The target is an Hpt domain-containing protein from an uncultured Desulfovibrio species.

Target sequence: MGEHFLDVKEALPRVGGNETLYRKLLGTFMEDERETAVQVEGALRNDDRDTAWKLVHNLKGAAANLGAKPLASAAFELEMAIRAGADTAALLGRFSRTLTDTLVAMATYRSA

Starting antibody Fv, with VH and VL each numbered sequentially: VH: QVQLQQPGAELVKPGASVKLSCKASGYTITKHVMHWVKQRPGRGLEWIGRISSFDGVAAYNEKFKSKATLTVDKPSSTAYMALSSLTSADSAVYYCARLPNGGPNSISYWGQGTTLTVSS VL: QAVVTQESALTTSPGETVTLTCRSSTGAVTTGNNANWVQEKPDHLFTGLIGGTSNRAPGVPARFSGSLIGDKAALTITGGQTEDEAIYFCALIGVSGTVFGGGTKLTVL

Computed backbone of the complex, before any changes:
Amino acid sequence: MGEHFLDVKEALPRVGGNETLYRKLLGTFMEDERETAVQVEGALRNDDRDTAWKLVHNLKGAAANLGAKPLASAAFELEMAIRAGADTAALLGRFSRTLTDTLVAMATYRSA
Amino acid sequence: QVQLQQPGAELVKPGASVKLSCKASGYTITKHVMHWVKQRPGRGLEWIGRISSFDGVAAYNEKFKSKATLTVDKPSSTAYMALSSLTSADSAVYYCARLPNGGPNSISYWGQGTTLTVSS
Amino acid sequence: QAVVTQESALTTSPGETVTLTCRSSTGAVTTGNNANWVQEKPDHLFTGLIGGTSNRAPGVPARFSGSLIGDKAALTITGGQTEDEAIYFCALIGVSGTVFGGGTKLTVL
């Protein structure tokens, strides 16, 4: 279940197998990104694509480094639509749901 | 007040290159995508490409990929389109436009167009 | 390459309702295509009317509305006026690019 949203086996080598550091990085990500979907929606509502793009782009990079592949994929698709001026409504919904599920997977891993 | 200012006309010789400008005012250029559009008499509108001013990444209609180059100078809030190896087929009016996305405040803004004449 | 097709010309009268359509060669038009409607008046005066399929720009008269009808985007002018005589372009905006229709010349007699 949670392994779909968080590929620990791929990510852990990037921190030298240091599971304590990895858990700390997950905690930081969860704290920093908990409100990101709401913030992206607000930025798009205000026609502020620079802010929306920066939020999604930065999250994409962090998610990829931590092994959160579905979230990185959802962020990439949303980033491309923001660049194009294309419709973002469905992609933002998918991004928001995937973020929620990823944060749950991260919390589960940290408490195990 | 959003404005896109373009020079009214350019006259150039076949084989030359030209760089068309579009100065944006009344908004933050990095928060929006700028589009370029070609209009020939009786032929409607052709999309040339777009540039995301916030990261400088451009995308082009395949028909124009070897003809047009899009850039943005953020300090001057000016978008540019360079057209190379000009022929009479390039004679047209060229617009910059801020087209709306699917979000709120979906208003397009158009420059007045630059009339490019390619003539010997 | 997508082709976007519009009626070449339509005629209406003051007070009548007219609907312009916008079809894509690649399939049904959806909200994902971010359909846009732009009015061209003499002398190359372009005014954005509708974006995001149905979002009317501030300052654009309420008689202009955008929608999806079947597999097409549509611009409806409810109670058209003589000043609405113009050419109307639709544009479909996507990640891979933007495509304009050929434009509809609307005559108001």
């Amino acid at each position: 279940m949670g392994e779909h949203f968080l590929d620990v086996k791929e990510a852990l080598p990037r921190v030298g197998g240091n599971e304590t550091l990895y858990r700390k990085l997950l905690g930081t990500f969860m704290e920093d990104e908990r409100e990101t979907a709401v913030q992206v929606e607000g930025a798009l509502r205000n026609d502020d694509r620079d802010t929306a793009w920066k939020l999604v782009h930065n999250l994409k990079g962090a998610a990829a480094n931590l092994g959160a592949k579905p979230l990185a994929s959802a962020a990439f698709e949303l980033e491309m639509a923001i660049r194009a001026g294309a419709d973002t409504a469905a992609l933002l919904g998918r991004f928001s749901r995937t973020l929620t599920d990823t944060l749950v997977a991260m919390a589960t891993y940290r408490s195990a | 007040q959003v404005q896109l200012q373009q020079p009214g006309a350019e006259l150039v010789k076949p084989g030359a290159s030209v760089k068309l400008s579009c100065k944006a005012s009344g908004y933050t250029i990095t928060k929006h995508v700028m589009h370029w559009v070609k209009q020939r008499p009786g032929r409607g509108l052709e999309w040339i490409g777009r540039i995301s001013s916030f990261d400088g990444v451009a995308a082009y209609n395949e028909k124009f990929k070897s003809k047009a180059t899009l850039t943005v100078d953020k300090p001057s809030s000016t978008a540019y389109m360079a057209l190379s190896s000009l022929t009479s087929a390039d004679s047209a009016v060229y617009y910059c436009a801020r087209l709306p996305n699917g979000g709120p405040n979906s208003i397009s803004y158009w420059g007045q167009g630059t009339t490019l004449t390619v003539s010997s | 390459q997508a082709v976007v097709t519009q009626e070449s010309a339509l005629t209406t009268s003051p007070g009548e309702t007219v609907t312009l359509t916008c079809r894509s060669s690649t399939g049904a038009v959806t909200t994902g295509n971010n359909a846009n409607w732009v009015q061209e008046k003499p002398d190359h005066l372009f005014t954005g009317l509708i974006g995001g399929t149905s979002n009317r720009a501030p300052g654009v008269p309420a008689r202009f509305s955008g929608s999806l009808i079947g597999d097409k985007a549509a611009l409806t002018i409810t109670g058209g006026q003589t000043e609405d005589e113009a050419i109307y372009f639709c544009a479909l905006i996507g990640v891979s690019g933007t495509v304009f229709g050929g434009g509809t010349k609307l005559t108001v007699l």

Every structure and every change in binding described here is computed, and none is measured.

The first mutant has glycine in place of VH His35 and leucine in place of VH Phe54, and is predicted to bind more weakly than the starting design. His35 only grazes target Ala84, whereas Phe54 lies against target Arg49, Asp50, Trp53, Ile82 and Arg83. Losing the phenyl ring is a plausible cause, but the mutant cannot be placed reliably on the target.

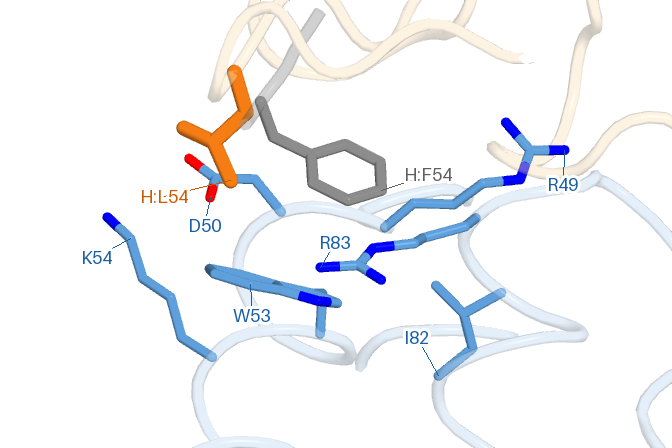
Leucine (orange) in place of VH Phe54 (gray) is overlaid on the earlier pose, with target residues including Arg49, Trp53 and Arg83 in blue. Only one of the repeated predictions is pictured each time, with dashes for its possible hydrogen bonds; the text follows the consensus of the predictions, so the two can differ.

With aspartate in place of VH Thr30 and proline in place of VH Arg50, the predicted effect is negative. The new contacts are uncertain. Proline may distort the backbone where Arg50 meets target Ala84, and aspartate may be repelled by target Asp50, which Thr30 brushes.

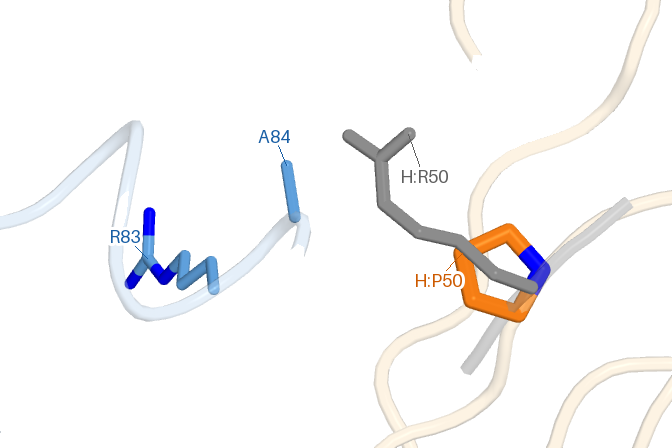
Proline in place of VH Arg50 is overlaid on the earlier pose beside target Arg83 and Ala84.

The next mutant combines arginine in place of VH Lys31, leucine in place of VH Phe54, and isoleucine in place of both VH Arg98 and VL Val95. It is predicted to bind more weakly. The swaps alter the salt-bridge partner of target Asp48, the ring against target Trp53 and the side chain on target Met80 and Ala81. Without a dependable pose, none can be singled out.

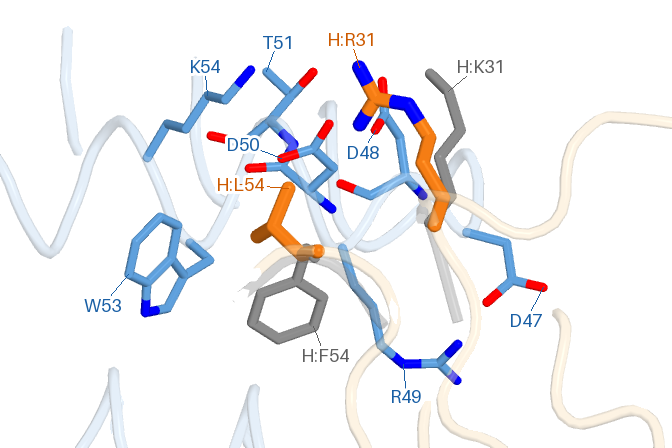
Arginine in place of VH Lys31 and leucine in place of VH Phe54 are overlaid on the earlier pose near target Asp48 and Trp53.

In VH, serine in place of Lys31, tyrosine in place of His32, glycine in place of Asn101 and arginine in place of Pro104 together have a negative predicted effect. The first three original residues contact target Asp48, Asp47 and Arg49, respectively. The new arrangement is unclear, but serine cannot keep the salt bridge to Asp48, which may contribute.

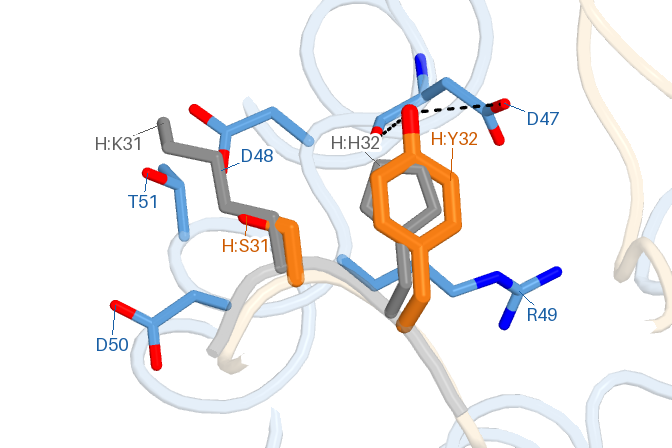
Serine in place of VH Lys31 and tyrosine in place of VH His32 appear with target Asp47, Asp48 and Arg49.

A mutant with alanine in place of VH Pro100 and lysine in place of VH Pro104 is predicted to bind much more tightly, and becomes the running best. Position 100 only skims the target before and after, and position 104 has no lasting contact. However, VH Asn101 gains a backbone hydrogen bond to target Arg49. Removing the prolines may let this CDR-H3 loop settle more favorably, although their contributions cannot be separated.

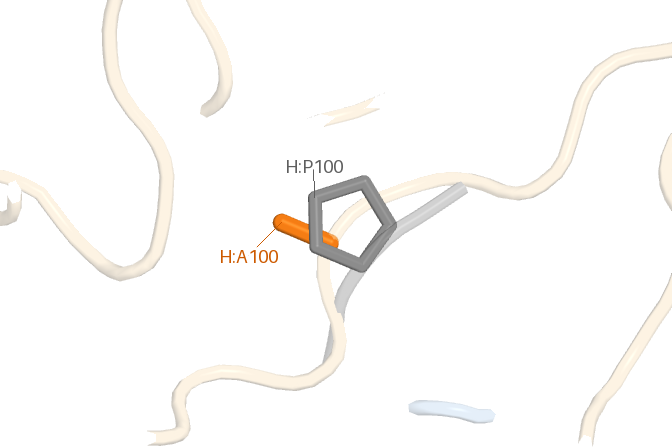
Alanine in place of VH Pro100 is shown with no target residue near enough to draw.

Isoleucine in place of both VH Val33 and VH His35, aspartate in place of VH Phe54 and methionine in place of VL Gly94 give a negative predicted effect. Ile33 fits more closely against target Arg49 and Ala84. Asp54 forms a salt bridge with target Lys54, but gives up the ring's packing and sits near the like charge of target Asp50. VH Arg50 and Ser52 also lose their hydrogen bonds to the backbone of target Arg83. These costs appear to outweigh the gains, which include new bonds to target Asp47.

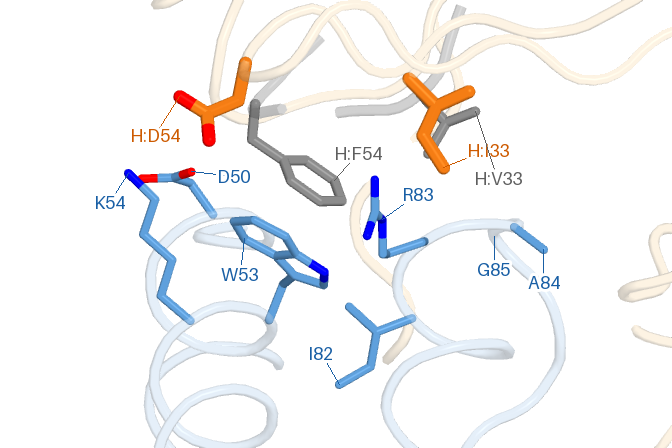
Aspartate in place of VH Phe54 and isoleucine in place of VH Val33 appear with target Asp50, Lys54 and Ala84.

With aspartate in place of VH Thr30 and glutamate in place of VH Asp55, the Fv is predicted to bind much more weakly. Asp55 rests on target Trp53 and pairs with target Arg83. No reliable pose emerges, but the longer glutamate may fit that spacing poorly, or Asp30 may repel target Asp50.

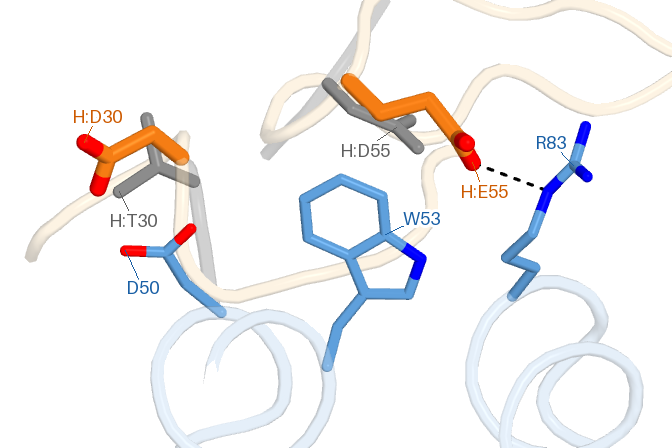
Glutamate in place of VH Asp55 and aspartate in place of VH Thr30 appear with target Asp50, Trp53 and Arg83.

Another mutant carries histidine in place of VH Arg50, leucine in place of VH Asp55, serine in place of VH Asn101 and aspartate in place of VL Gly32. The predicted effect is strongly negative. Arg50 and Asp55 hold target Arg83 by its backbone and its charge, while Asn101 bonds to target Asp47 and Arg49. Disturbing both polar clusters is probably costly, though the new contacts are unresolved.

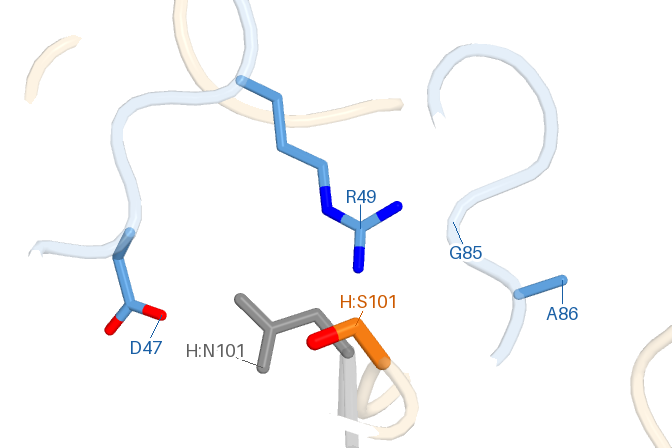
Serine in place of VH Asn101 is overlaid on the earlier pose near target Asp47 and Arg49.

Serine in place of VL Gly94 leaves predicted binding about the same, and the running best is unchanged. Either residue only brushes target Ala84 and Ala86. At target Arg83, new packing from VH Val57 may offset a lost hydrogen bond from VH Ser52.

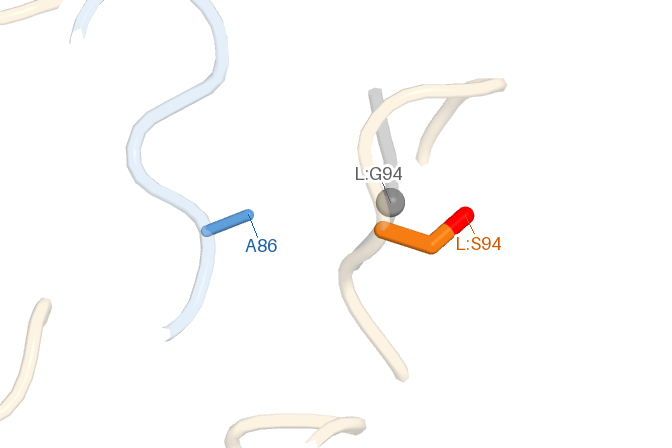
Serine in place of VL Gly94 appears beside target Ala86.

For aspartate in place of VL Asn34 with leucine in place of VL Ile93, the predicted effect is large and negative. Asn34 hydrogen-bonds to the backbone of target Gly85, and Ile93 rests on target Ala86. The mutant's placement is uncertain, but aspartate lacks the amide's hydrogen-bond donor and leucine branches differently, so either could spoil the fit.

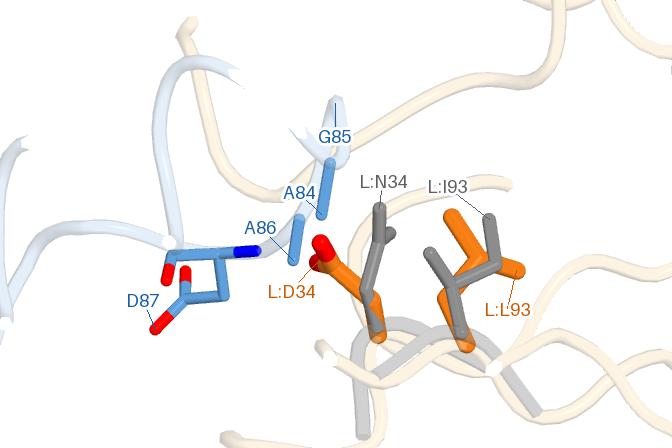
Aspartate in place of VL Asn34 and leucine in place of VL Ile93 appear with target Gly85 and Ala86.

The mutant with leucine in place of VH Phe54 and valine in place of VL Asn34 is predicted to bind more weakly. Leucine still meets target Arg49, Asp50 and Trp53 but no longer reaches Ile82 or Arg83. Valine trades the bond to target Gly85 for packing against Ala86 and Asp87. VH Lys31, Arg50 and Ser52 also lose hydrogen bonds to the target backbone, suggesting a wider loosening.

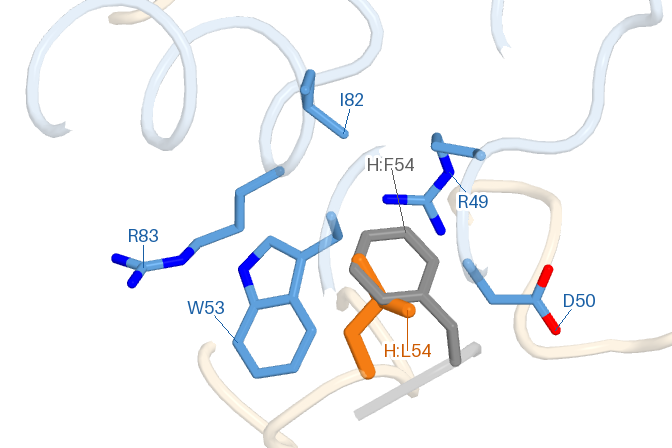
Leucine in place of VH Phe54 appears with target Arg49, Asp50 and Trp53.

Tyrosine in place of VH Phe54 has a strongly negative predicted effect. The only addition is a hydroxyl on the ring that lies among target Arg49, Trp53 and Ile82. That group may lack room or a bonding partner, but there is no trustworthy pose to confirm this.

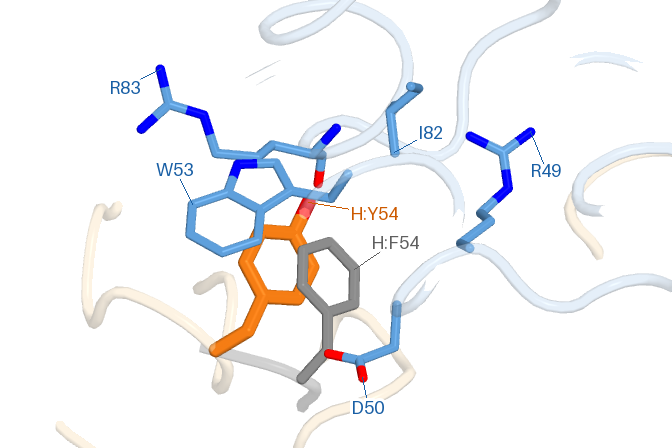
Tyrosine in place of VH Phe54 appears with target Arg49, Trp53 and Ile82.

With tryptophan in place of VH Phe54, the Fv is predicted to bind more tightly, and the swap joins the running best. The indole keeps the contacts with target Arg49, Asp50, Trp53 and Arg83, though not Ile82. VH Ser52 shifts its hydrogen bond from the backbone of Arg83 to the side chain, and both it and VH Val57 now press against that residue, while VH Asp55 leaves target Trp53. The site seems to suit a broad aromatic face without a projecting hydroxyl.

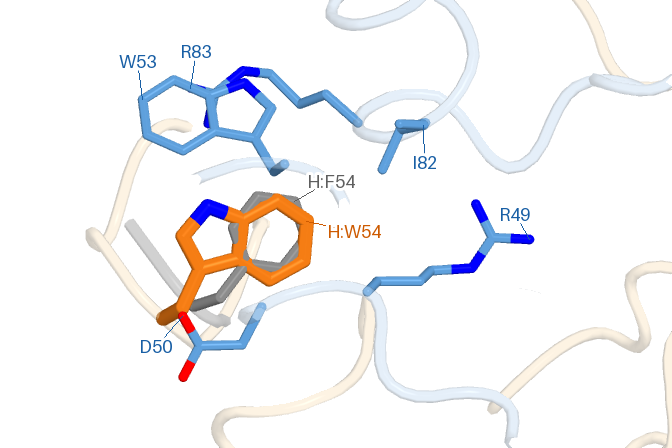
Tryptophan in place of VH Phe54 appears with target Arg49, Trp53 and Arg83.

Valine in place of VH Arg50 yields a mutant predicted to bind much more weakly. Arginine bonds to the backbone of target Arg83 and lies against Ala84, whereas valine scarcely reaches Arg83. Arginine's length and donor groups probably matter, since a new salt bridge between VH Lys31 and target Asp50 does not compensate.

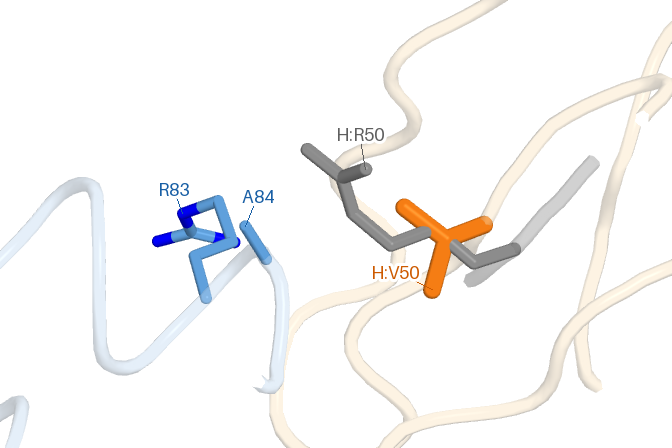
Valine in place of VH Arg50 appears with target Arg83 and Ala84.

Tryptophan in place of VH Thr30, arginine in place of VH Lys104, and leucine in place of both VH Arg50 and VL Gly94 have a strongly negative predicted effect. Of the replaced residues, only Arg50 makes substantial contact, at target Arg83 and Ala84. Its loss is a likely cause given the valine result, although this complex cannot be modelled with confidence.

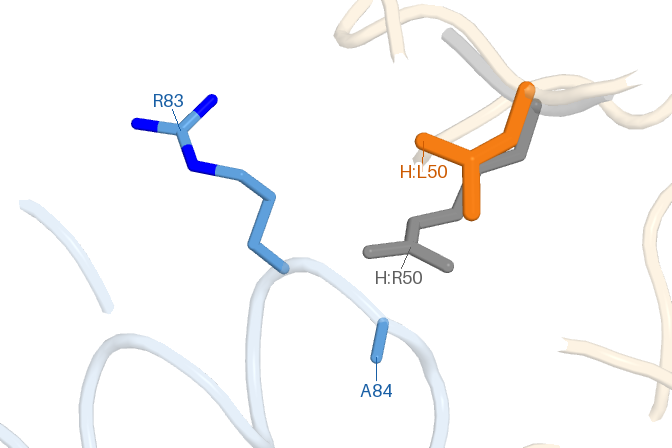
Leucine in place of VH Arg50 is overlaid on the earlier pose beside target Arg83 and Ala84.

The next mutant has serine in place of both VH Thr30 and VL Gly94, threonine in place of VH Ser106 and alanine in place of VL Gly32. It is predicted to bind more tightly and becomes the running best. These positions touch the target lightly or not at all, before and after, so their own contacts do not explain the gain. Elsewhere, VH Lys31 and Asn101 gain backbone hydrogen bonds to target Asp50 and Asp47, respectively, and VH Leu99 meets target Gly85. Meanwhile, VH Trp54 loses contact with target Arg83, and the side chains of VH Arg98 and Asn101 release Asp47.

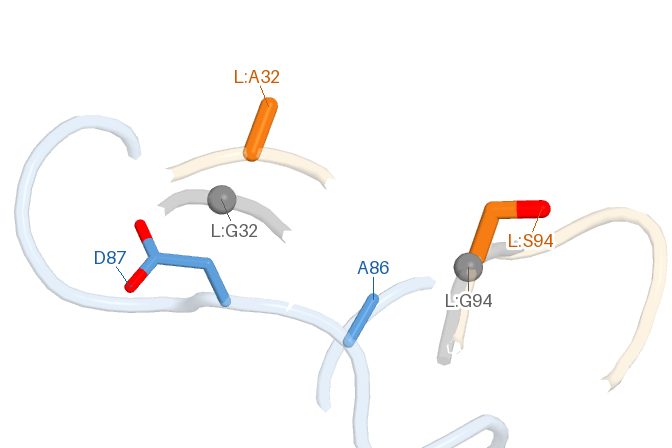
Serine in place of VL Gly94 and alanine in place of VL Gly32 appear with target Ala86 and Asp87.

With tyrosine in place of VH Trp54 and phenylalanine in place of VH Leu99, the Fv is predicted to bind much more weakly. Trp54 covers target Arg49, Asp50 and Trp53, and Leu99 sits on target Gly85. The new contacts are unknown. The result echoes the earlier tyrosine at position 54, though phenylalanine may also crowd Gly85.

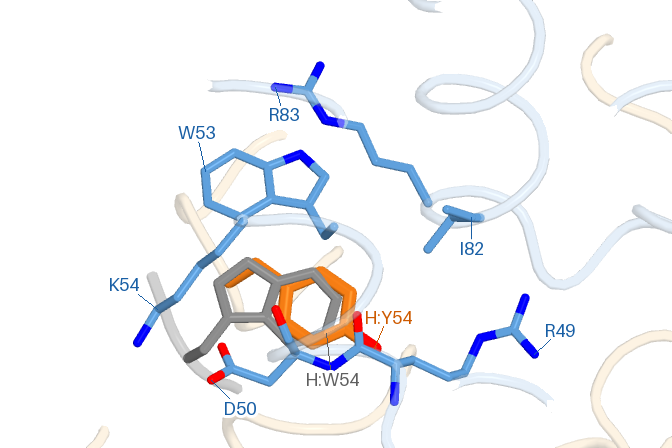
Tyrosine in place of VH Trp54 appears with target Arg49, Asp50 and Trp53.

The overall best design carries VH Ser30, Trp54, Ala100, Lys104 and Thr106 with VL Ala32 and Ser94. Its interface is modelled confidently, and it is predicted to bind much more tightly than the starting design.

Final sequence: VH: QVQLQQPGAELVKPGASVKLSCKASGYTISKHVMHWVKQRPGRGLEWIGRISSWDGVAAYNEKFKSKATLTVDKPSSTAYMALSSLTSADSAVYYCARLANGGKNTISYWGQGTTLTVSS VL: QAVVTQESALTTSPGETVTLTCRSSTGAVTTANNANWVQEKPDHLFTGLIGGTSNRAPGVPARFSGSLIGDKAALTITGGQTEDEAIYFCALISVSGTVFGGGTKLTVL

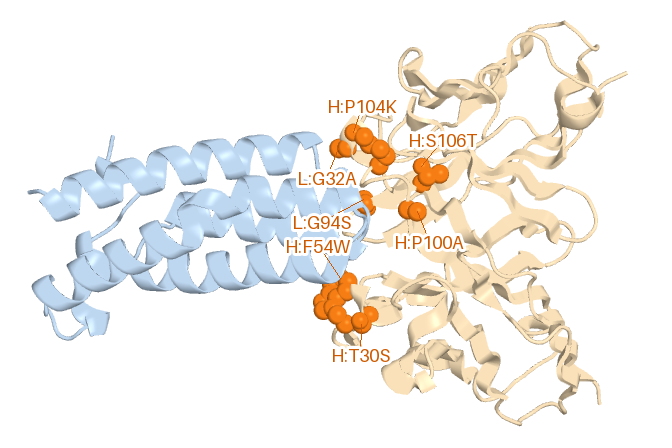
The whole final complex shows the target in pale blue, the binder in pale orange and the side chains that differ from the start as orange spheres.

The predictions favor a binder that grips two stretches of the target, Asp47 to Trp53 and Met80 to Ala86. On the first, they favor tryptophan over phenylalanine at VH 54, with VH Lys31 paired to Asp48 and the CDR-H3 backbone bonded to Asp47. That loop fares much better with alanine and lysine together replacing its prolines. On the second, they favor the long hydrogen-bond donor VH Arg50, the short acid VH Asp55 beside Arg83, the amide of VL Asn34 at Gly85, and hydrophobic packing from VH Leu99, VL Ile93 and VL Val95. Small residues at the rim help as a group. The clearest things to avoid are tyrosine at VH 54 and a short nonpolar residue at VH 50. Leucine or aspartate at VH 54, and replacements of VH Lys31, VH Asp55 or VL Asn34, are also disfavored, though only on the evidence of combined swaps.